Client: The target is a subtilisin inhibitor-like protein from Kineococcus: MSSSASPSGPVSASATGSSVTVTVDDGNGGRQTWELSCSADGVVAGDHPDAQNACAAIAAAKKPWAPVPKDAACTMIYGGPQTATVKGTWDGVDVDAAFNREDGCEIARWDRIAPLLQPGTPAGRGGSGGGT

The starting antibody Fv, numbered sequentially along each chain, is: VH: QVQLVQSGAEVKKPGSSVKVSCKASGGSFEYYGISWVRQAPGQGLEWMGGIFPIDGTANYAQKFQGRVTITADESTSTAYMELSSLRSEDTAVYYCARGVRSPDSGGLFSDVWGQGTLVTVSS VL: AIRMTQSPSSVSASVGDRVTITCRASQGISKNLAWYQQKPGRAPKLLISTASSLQSGVPSRFSGGGSGRGFTLTISSLQLEDFATYYCQQLNSKPPTFGQGTKVEIK

Predicted complex (target, then binder):
Amino acid sequence: MSSSASPSGPVSASATGSSVTVTVDDGNGGRQTWELSCSADGVVAGDHPDAQNACAAIAAAKKPWAPVPKDAACTMIYGGPQTATVKGTWDGVDVDAAFNREDGCEIARWDRIAPLLQPGTPAGRGGSGGGT
Amino acid sequence: QVQLVQSGAEVKKPGSSVKVSCKASGGSFEYYGISWVRQAPGQGLEWMGGIFPIDGTANYAQKFQGRVTITADESTSTAYMELSSLRSEDTAVYYCARGVRSPDSGGLFSDVWGQGTLVTVSS
Amino acid sequence: AIRMTQSPSSVSASVGDRVTITCRASQGISKNLAWYQQKPGRAPKLLISTASSLQSGVPSRFSGGGSGRGFTLTISSLQLEDFATYYCQQLNSKPPTFGQGTKVEIK
């Protein structure tokens, strides 16, 4: 079978294939961009330095791409100047998400997928009391 | 729509503890504060404390510091208030309320309230 | 803690009357004030946030005003369902203290 015969919205290929581009800005002029692909079987691809842990953290997180609600009750804790964007597809759904560390909600949201945004950093659990 | 459902009424002896639950449904739990407010018979509203479930931060009114513990369980969308060393003056209806941030002021106002839990302390 | 003082403690009024309740803070709180309505045997209900912002579903006869230390809740034309106790709450500083309440009775 040629590759051209099958790929017209392959069953599960886009739903089981997850591929994102991650750009992290350290807030001081430094910027890094990585490609990451995750399969449902745990196979990883791309140039992300912590790919296995990144894929695992995203899969474990509840709605990792959803923004913090505008009316969220967030502690006023500053977690640093870092920002990040994640664009692509995840489990068949378009991803265009932005991250920062400007308050307790944004920090918690970041920390849930820390291996993706800060390679080598373990994922945090939601509700961590880091700034109490 | 967001709803808060509290545990049932309790009768307690002085010196004991009570733990009241507050289960949220119909919305995100982790992004909103939960406050605990009590009302003694014929009296006004008294803020006891609150929690931010997203990071586990809890704050208490000075009057209750050392006697009250407020916790949240994100997996069950439930907050808890435990009041120890109960006295007769702790007889009250205990409310939980969801706190949302005002976009203009940053203050937290209580937009959804539980039905209340009557705690009676008598010997 | 910031003390919140309401006046009057109670008011008796007729259907159709204009009722004004005041709330004073012991120090400036900007517009960080909410108003709640509580009917007998029921939980409080949010009416107004940020001193003047009417909550969705609250009748337009309710209005709030003020800033700094002095705030008002006005019911422009009192209805039978407005029989309740009203509380202000400051949201500026921890602990977020309540006023003592104002009971509105309908004759």

Consultant: Every structure and binding effect discussed here is a computed prediction, and nothing has been measured.

Client: With H: and L: marking the antibody's chains and target residues unprefixed, what does the H:G106R mutant do?

Consultant: H:G106, in CDR-H3, has no stable contact with the target. The mutant is level with the starting design by the score, so the start remains the incumbent. Arginine finds no lasting partner either, which probably explains the tie.

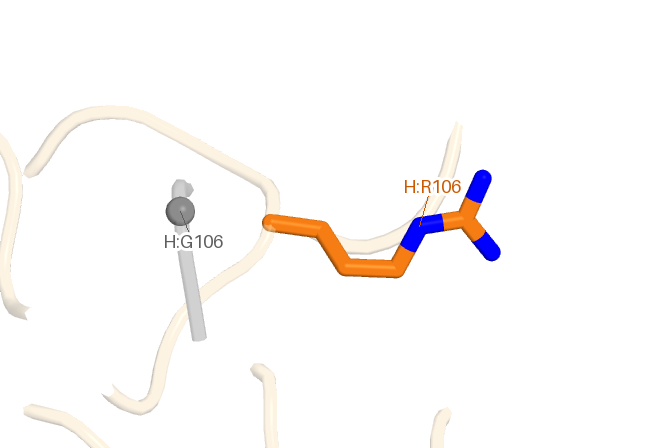
H:G106R, with no target residue near enough to draw; close-ups show old side chains in gray, new ones in orange and target residues in blue. These views use one predicted model apiece and draw its polar contacts as dashes; the text follows the consensus of the predictions, so the two can differ.

Client: What about H:I54Y with H:L108F?

Consultant: H:I54, in CDR-H2, rests against helix residues C105 and A108, while H:L108, in CDR-H3, lies on A73. This pair is expected to hurt badly and is dropped. The mutant cannot be placed reliably, so its contacts are unknown. Aromatic rings may be too bulky against such small target residues, though either change could be responsible.

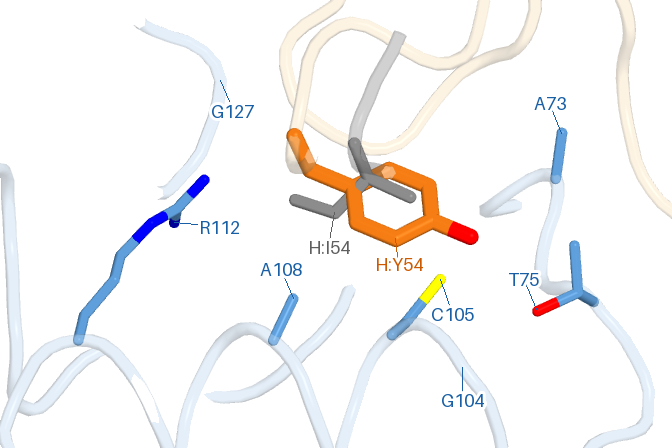
H:I54Y with target residues including C105, A108 and R112.

Client: And H:S28R with H:G99L?

Consultant: H:S28, in CDR-H1, makes no lasting contact, and H:G99, in CDR-H3, only grazes A73. By the score this mutant is superior, and it becomes the incumbent. H:R28 reaches K63 and P69, while H:L99 still just brushes A73. H:P103 also settles against K70, although H:D55 loses its hydrogen bond to T75 and H:T57 its packing there. Wider coverage of the target loop may outweigh those losses, but neither change can take sole credit.

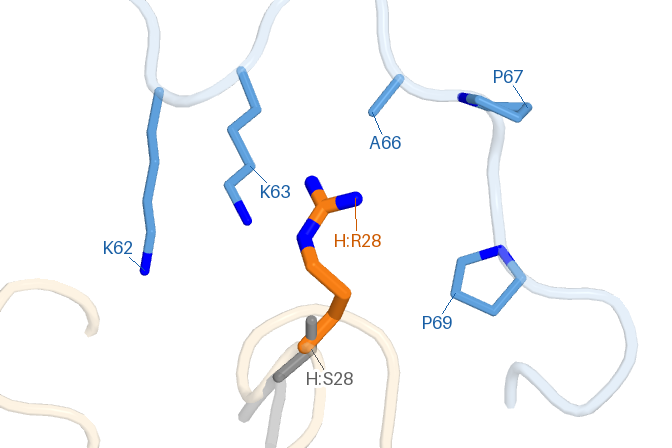
H:S28R with target residues including K63, P67 and P69.

Client: How does H:P53V with H:D111N fare?

Consultant: H:P53, in CDR-H2, skims G127, and H:D111, in CDR-H3, has no steady partner on the target. Together the changes are expected to help, and both are carried forward. Neither new residue holds a contact, but the pose shifts. H:R98 forms a salt bridge with D71, H:F52 meets C74 and H:T57 regains T75, while H:Y32 lets go of D71 and H:R28 of P69. The benefit looks indirect, perhaps from a more flexible CDR-H2 or less negative charge near D71.

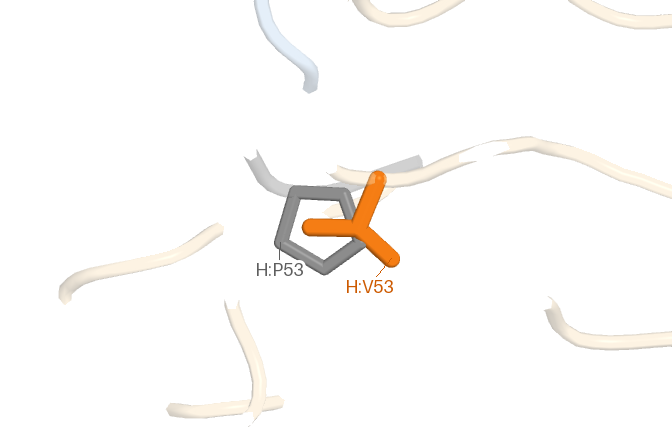
H:P53V, with no target residue close enough to show.

Client: What happens with H:R101W?

Consultant: H:R101, in CDR-H3, lies against D71, hydrogen-bonds to it backbone to backbone, bonds to the A72 backbone and forms a salt bridge with D103. The score is essentially unmoved, so the incumbent stays. Tryptophan keeps both D71 contacts but loses the other two, and H:R28 picks up packing on K63. The backbone bond, which needs no particular side chain, may matter more here than the charge.

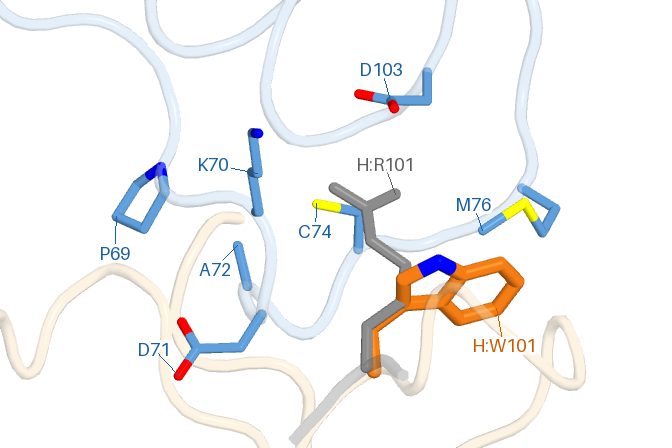
H:R101W with target residues including D71, A72 and D103.

Client: Suppose we combine H:Y31E and H:I54F?

Consultant: H:Y31, in CDR-H1, nestles among V68, P69, A72 and C105, and its backbone hydrogen-bonds to that of A73. H:I54 covers C105 and A108. The mutant is far inferior by the score and is set aside. No trustworthy pose emerges. Glutamate would put a charge into a largely nonpolar patch, and phenylalanine could crowd the helix, so both changes are suspects.

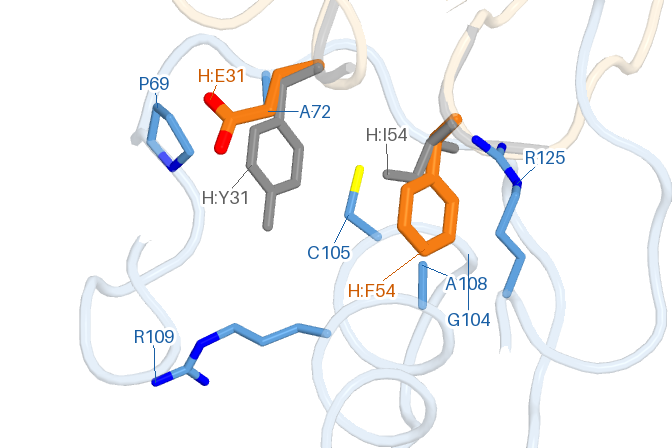
H:Y31E and H:I54F, overlaid on the earlier pose, with target residues including P69, A72, C105 and A108.

Client: What do you predict for H:Y32F with H:V53W?

Consultant: H:Y32, in CDR-H1, now only brushes A73, and H:V53 has no stable contact. These changes are expected to hurt severely, and neither is kept. The mutant's placement is too uncertain to read, and the sparse old contacts do not explain the result. One guess is that tryptophan's bulk distorts CDR-H2, though the missing tyrosine hydroxyl could also matter.

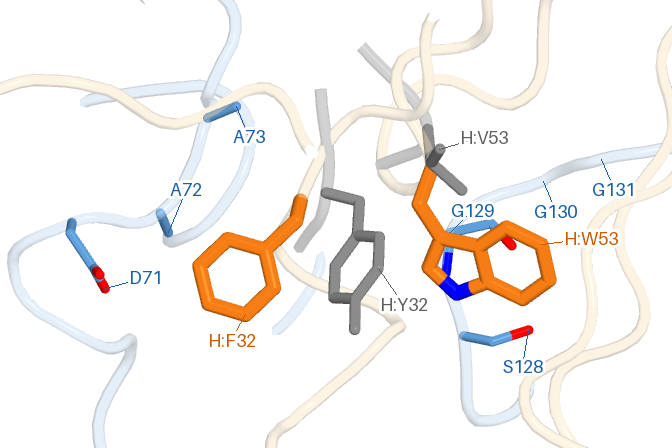
H:Y32F and H:V53W with target residues including D71, A72 and A73.

Client: What does H:G106R do on the current incumbent?

Consultant: H:G106 still has no regular contact with the target. This time the mutant is superior by the score and takes over as incumbent. Arginine just reaches M76, while H:R101 loses its bond to the A72 backbone. Those contacts hardly account for the gain. Since the same change was neutral earlier, its value seems to depend on the surrounding sequence or pose.

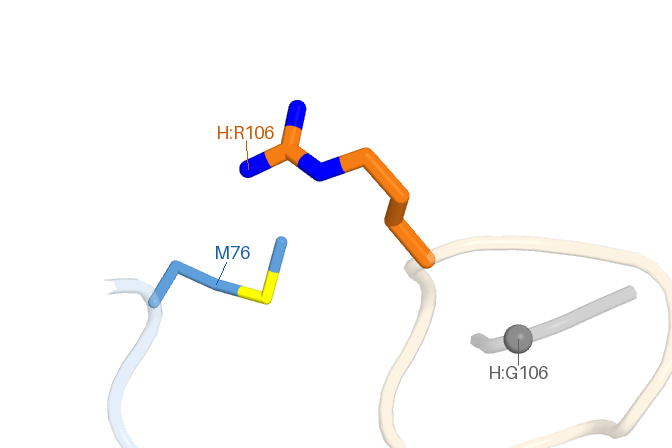
H:G106R beside target residue M76.

Client: How about H:D55M with H:T57I?

Consultant: Both CDR-H2 residues sit against T75, and H:D55 again hydrogen-bonds to it. The score puts this mutant far below the incumbent, so it is discarded. Methionine lies on T75 and G104 without the hydrogen bond, isoleucine makes no lasting contact, and H:F52 loses C74. Gains elsewhere, including a salt bridge from framework residue H:E74 to R112, do not compensate. The surface around T75 may prefer short polar neighbors to larger greasy ones.

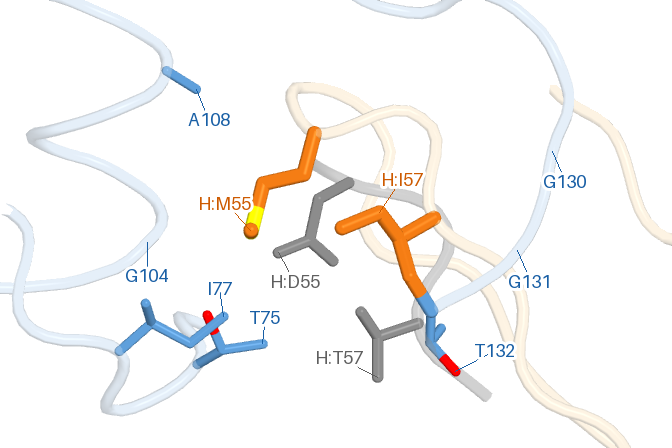
H:D55M and H:T57I with target residues including T75, I77 and G104.

Client: And H:D55P with H:N111D?

Consultant: H:D55 has its hydrogen bond and packing with T75, whereas H:N111 has no steady contact. The pair is expected to hurt, and the incumbent stands. Proline still touches T75 but cannot make that bond, and the restored aspartate sits near the like charge of D71. H:Y32 regains its bond to D71, but H:Y31 loses A72, H:F52 loses C74 and H:I54 loses C105. Charge repulsion and a stiffened CDR-H2 are both plausible causes.

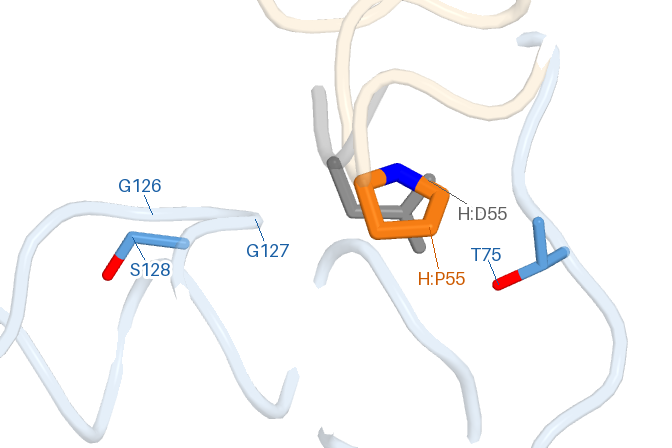
H:D55P with target residues T75, G126, G127 and S128.

Client: What comes of H:Y32K with H:D55Q?

Consultant: H:Y32 makes only glancing contact with A73, and H:D55 holds T75 as before. The result is inferior by the score, by a wide margin, and is not kept. Lysine forms a salt bridge with D71, and glutamine preserves the T75 hydrogen bond while reaching G104. However, the pose shifts, H:R98 loses its own bridge to D71, and H:T57 leaves T75. Lysine may simply displace an existing partner. The hydrogen bond alone does not rescue this mutant, so aspartate's shape or charge may count too.

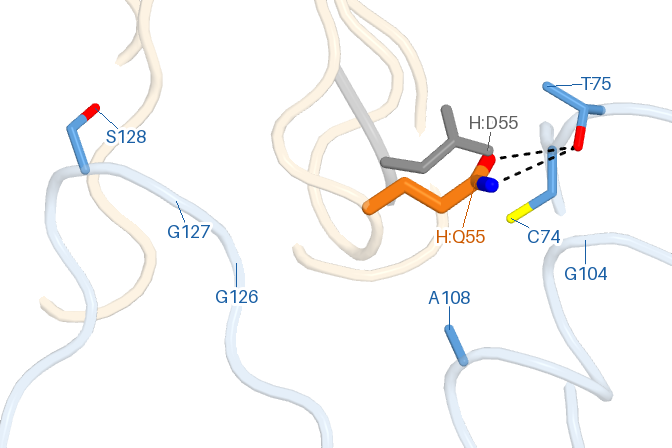
H:D55Q with target residues including C74, T75 and G104.

Client: Where does H:E30L with H:R106Y land?

Consultant: H:E30, in CDR-H1, is just within reach of R112, as H:R106 is of M76. Making both changes is expected to hurt, so the incumbent is unchanged. Leucine lies against R112, which gains a salt bridge with H:E74, while tyrosine has no stable contact and H:R101 stops packing on D71. Removing an acid near R112 or loosening the hold on D71 might be the cost, but the contacts do not settle it.

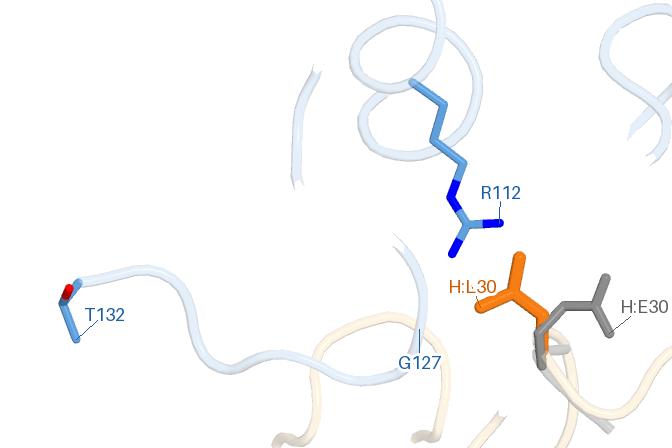
H:E30L with target residues R112, G127 and T132.

Client: What about H:I54Y with H:R98V?

Consultant: H:I54 sits on C105 and A108, and H:R98, in CDR-H3, makes the salt bridge to D71. This mutant is greatly inferior by the score and is dropped. The antibody adopts a different pose, with tyrosine over at K63 and P69 and valine holding no contact. Two anchors have probably gone at once. Each mutant with a ring at H:54 has fared badly, though always alongside another change.

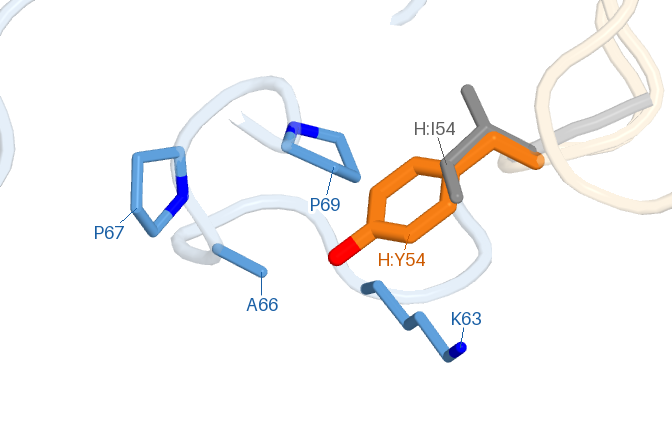
H:I54Y, with the old binder laid onto the new pose, near target residues K63, A66, P67 and P69.

Client: And H:L99F with H:R106Y?

Consultant: H:L99 lightly touches D71 and A73, and H:R106 grazes M76. The combination is expected to help and becomes the incumbent. Phenylalanine packs against A73, which H:L108 gives up, and tyrosine again holds no contact. H:R101 adds a hydrogen bond to the P69 backbone and packing on A72. The ring at H:99 plausibly fills the space beside A73 better, although H:L99F is never tested alone.

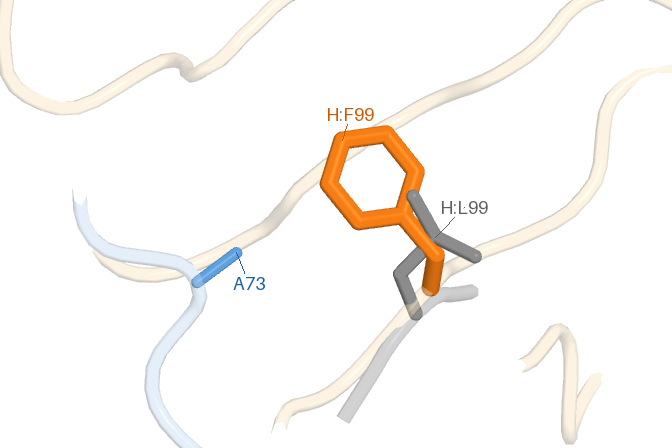
H:L99F beside target residue A73.

Client: Which design is best overall?

Consultant: That last mutant, which is far superior to the start by the score and has a confidently predicted interface. It carries H:S28R, H:P53V, H:G99F, H:G106Y and H:D111N: VH: QVQLVQSGAEVKKPGSSVKVSCKASGGRFEYYGISWVRQAPGQGLEWMGGIFVIDGTANYAQKFQGRVTITADESTSTAYMELSSLRSEDTAVYYCARFVRSPDSYGLFSNVWGQGTLVTVSS VL: AIRMTQSPSSVSASVGDRVTITCRASQGISKNLAWYQQKPGRAPKLLISTASSLQSGVPSRFSGGGSGRGFTLTISSLQLEDFATYYCQQLNSKPPTFGQGTKVEIK

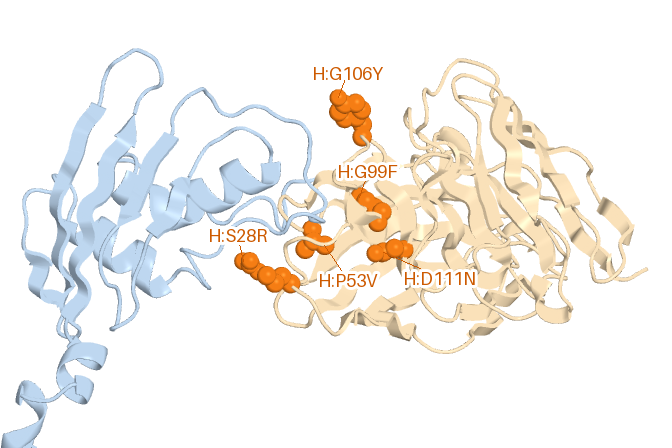
The final complex, with the target in pale blue, the binder in pale orange and side chains that differ from the start as orange spheres.

Client: So what does this target want from a binder?

Consultant: The predictions favor a heavy-chain grip on the loop from V68 to T75 and the nearby helix. They favor tyrosine at H:31 against V68, P69, A72 and C105, phenylalanine at H:52 along A73 to T75, and another ring at H:99 on A73. Isoleucine at H:54 suits C105 and A108, while short polar H:D55 and H:T57 suit T75. D71 is held by a salt bridge from H:R98, packing from H:V100 and a backbone bond from H:101, where arginine also reaches D103 but tryptophan is tolerated.

They argue against rings at H:53 or H:54, an acid at H:31 or H:111, and replacing H:Y32, H:D55 or H:R98, although these warnings all rest on paired changes. An added salt bridge is no guarantee of stronger predicted binding when established contacts are lost with it.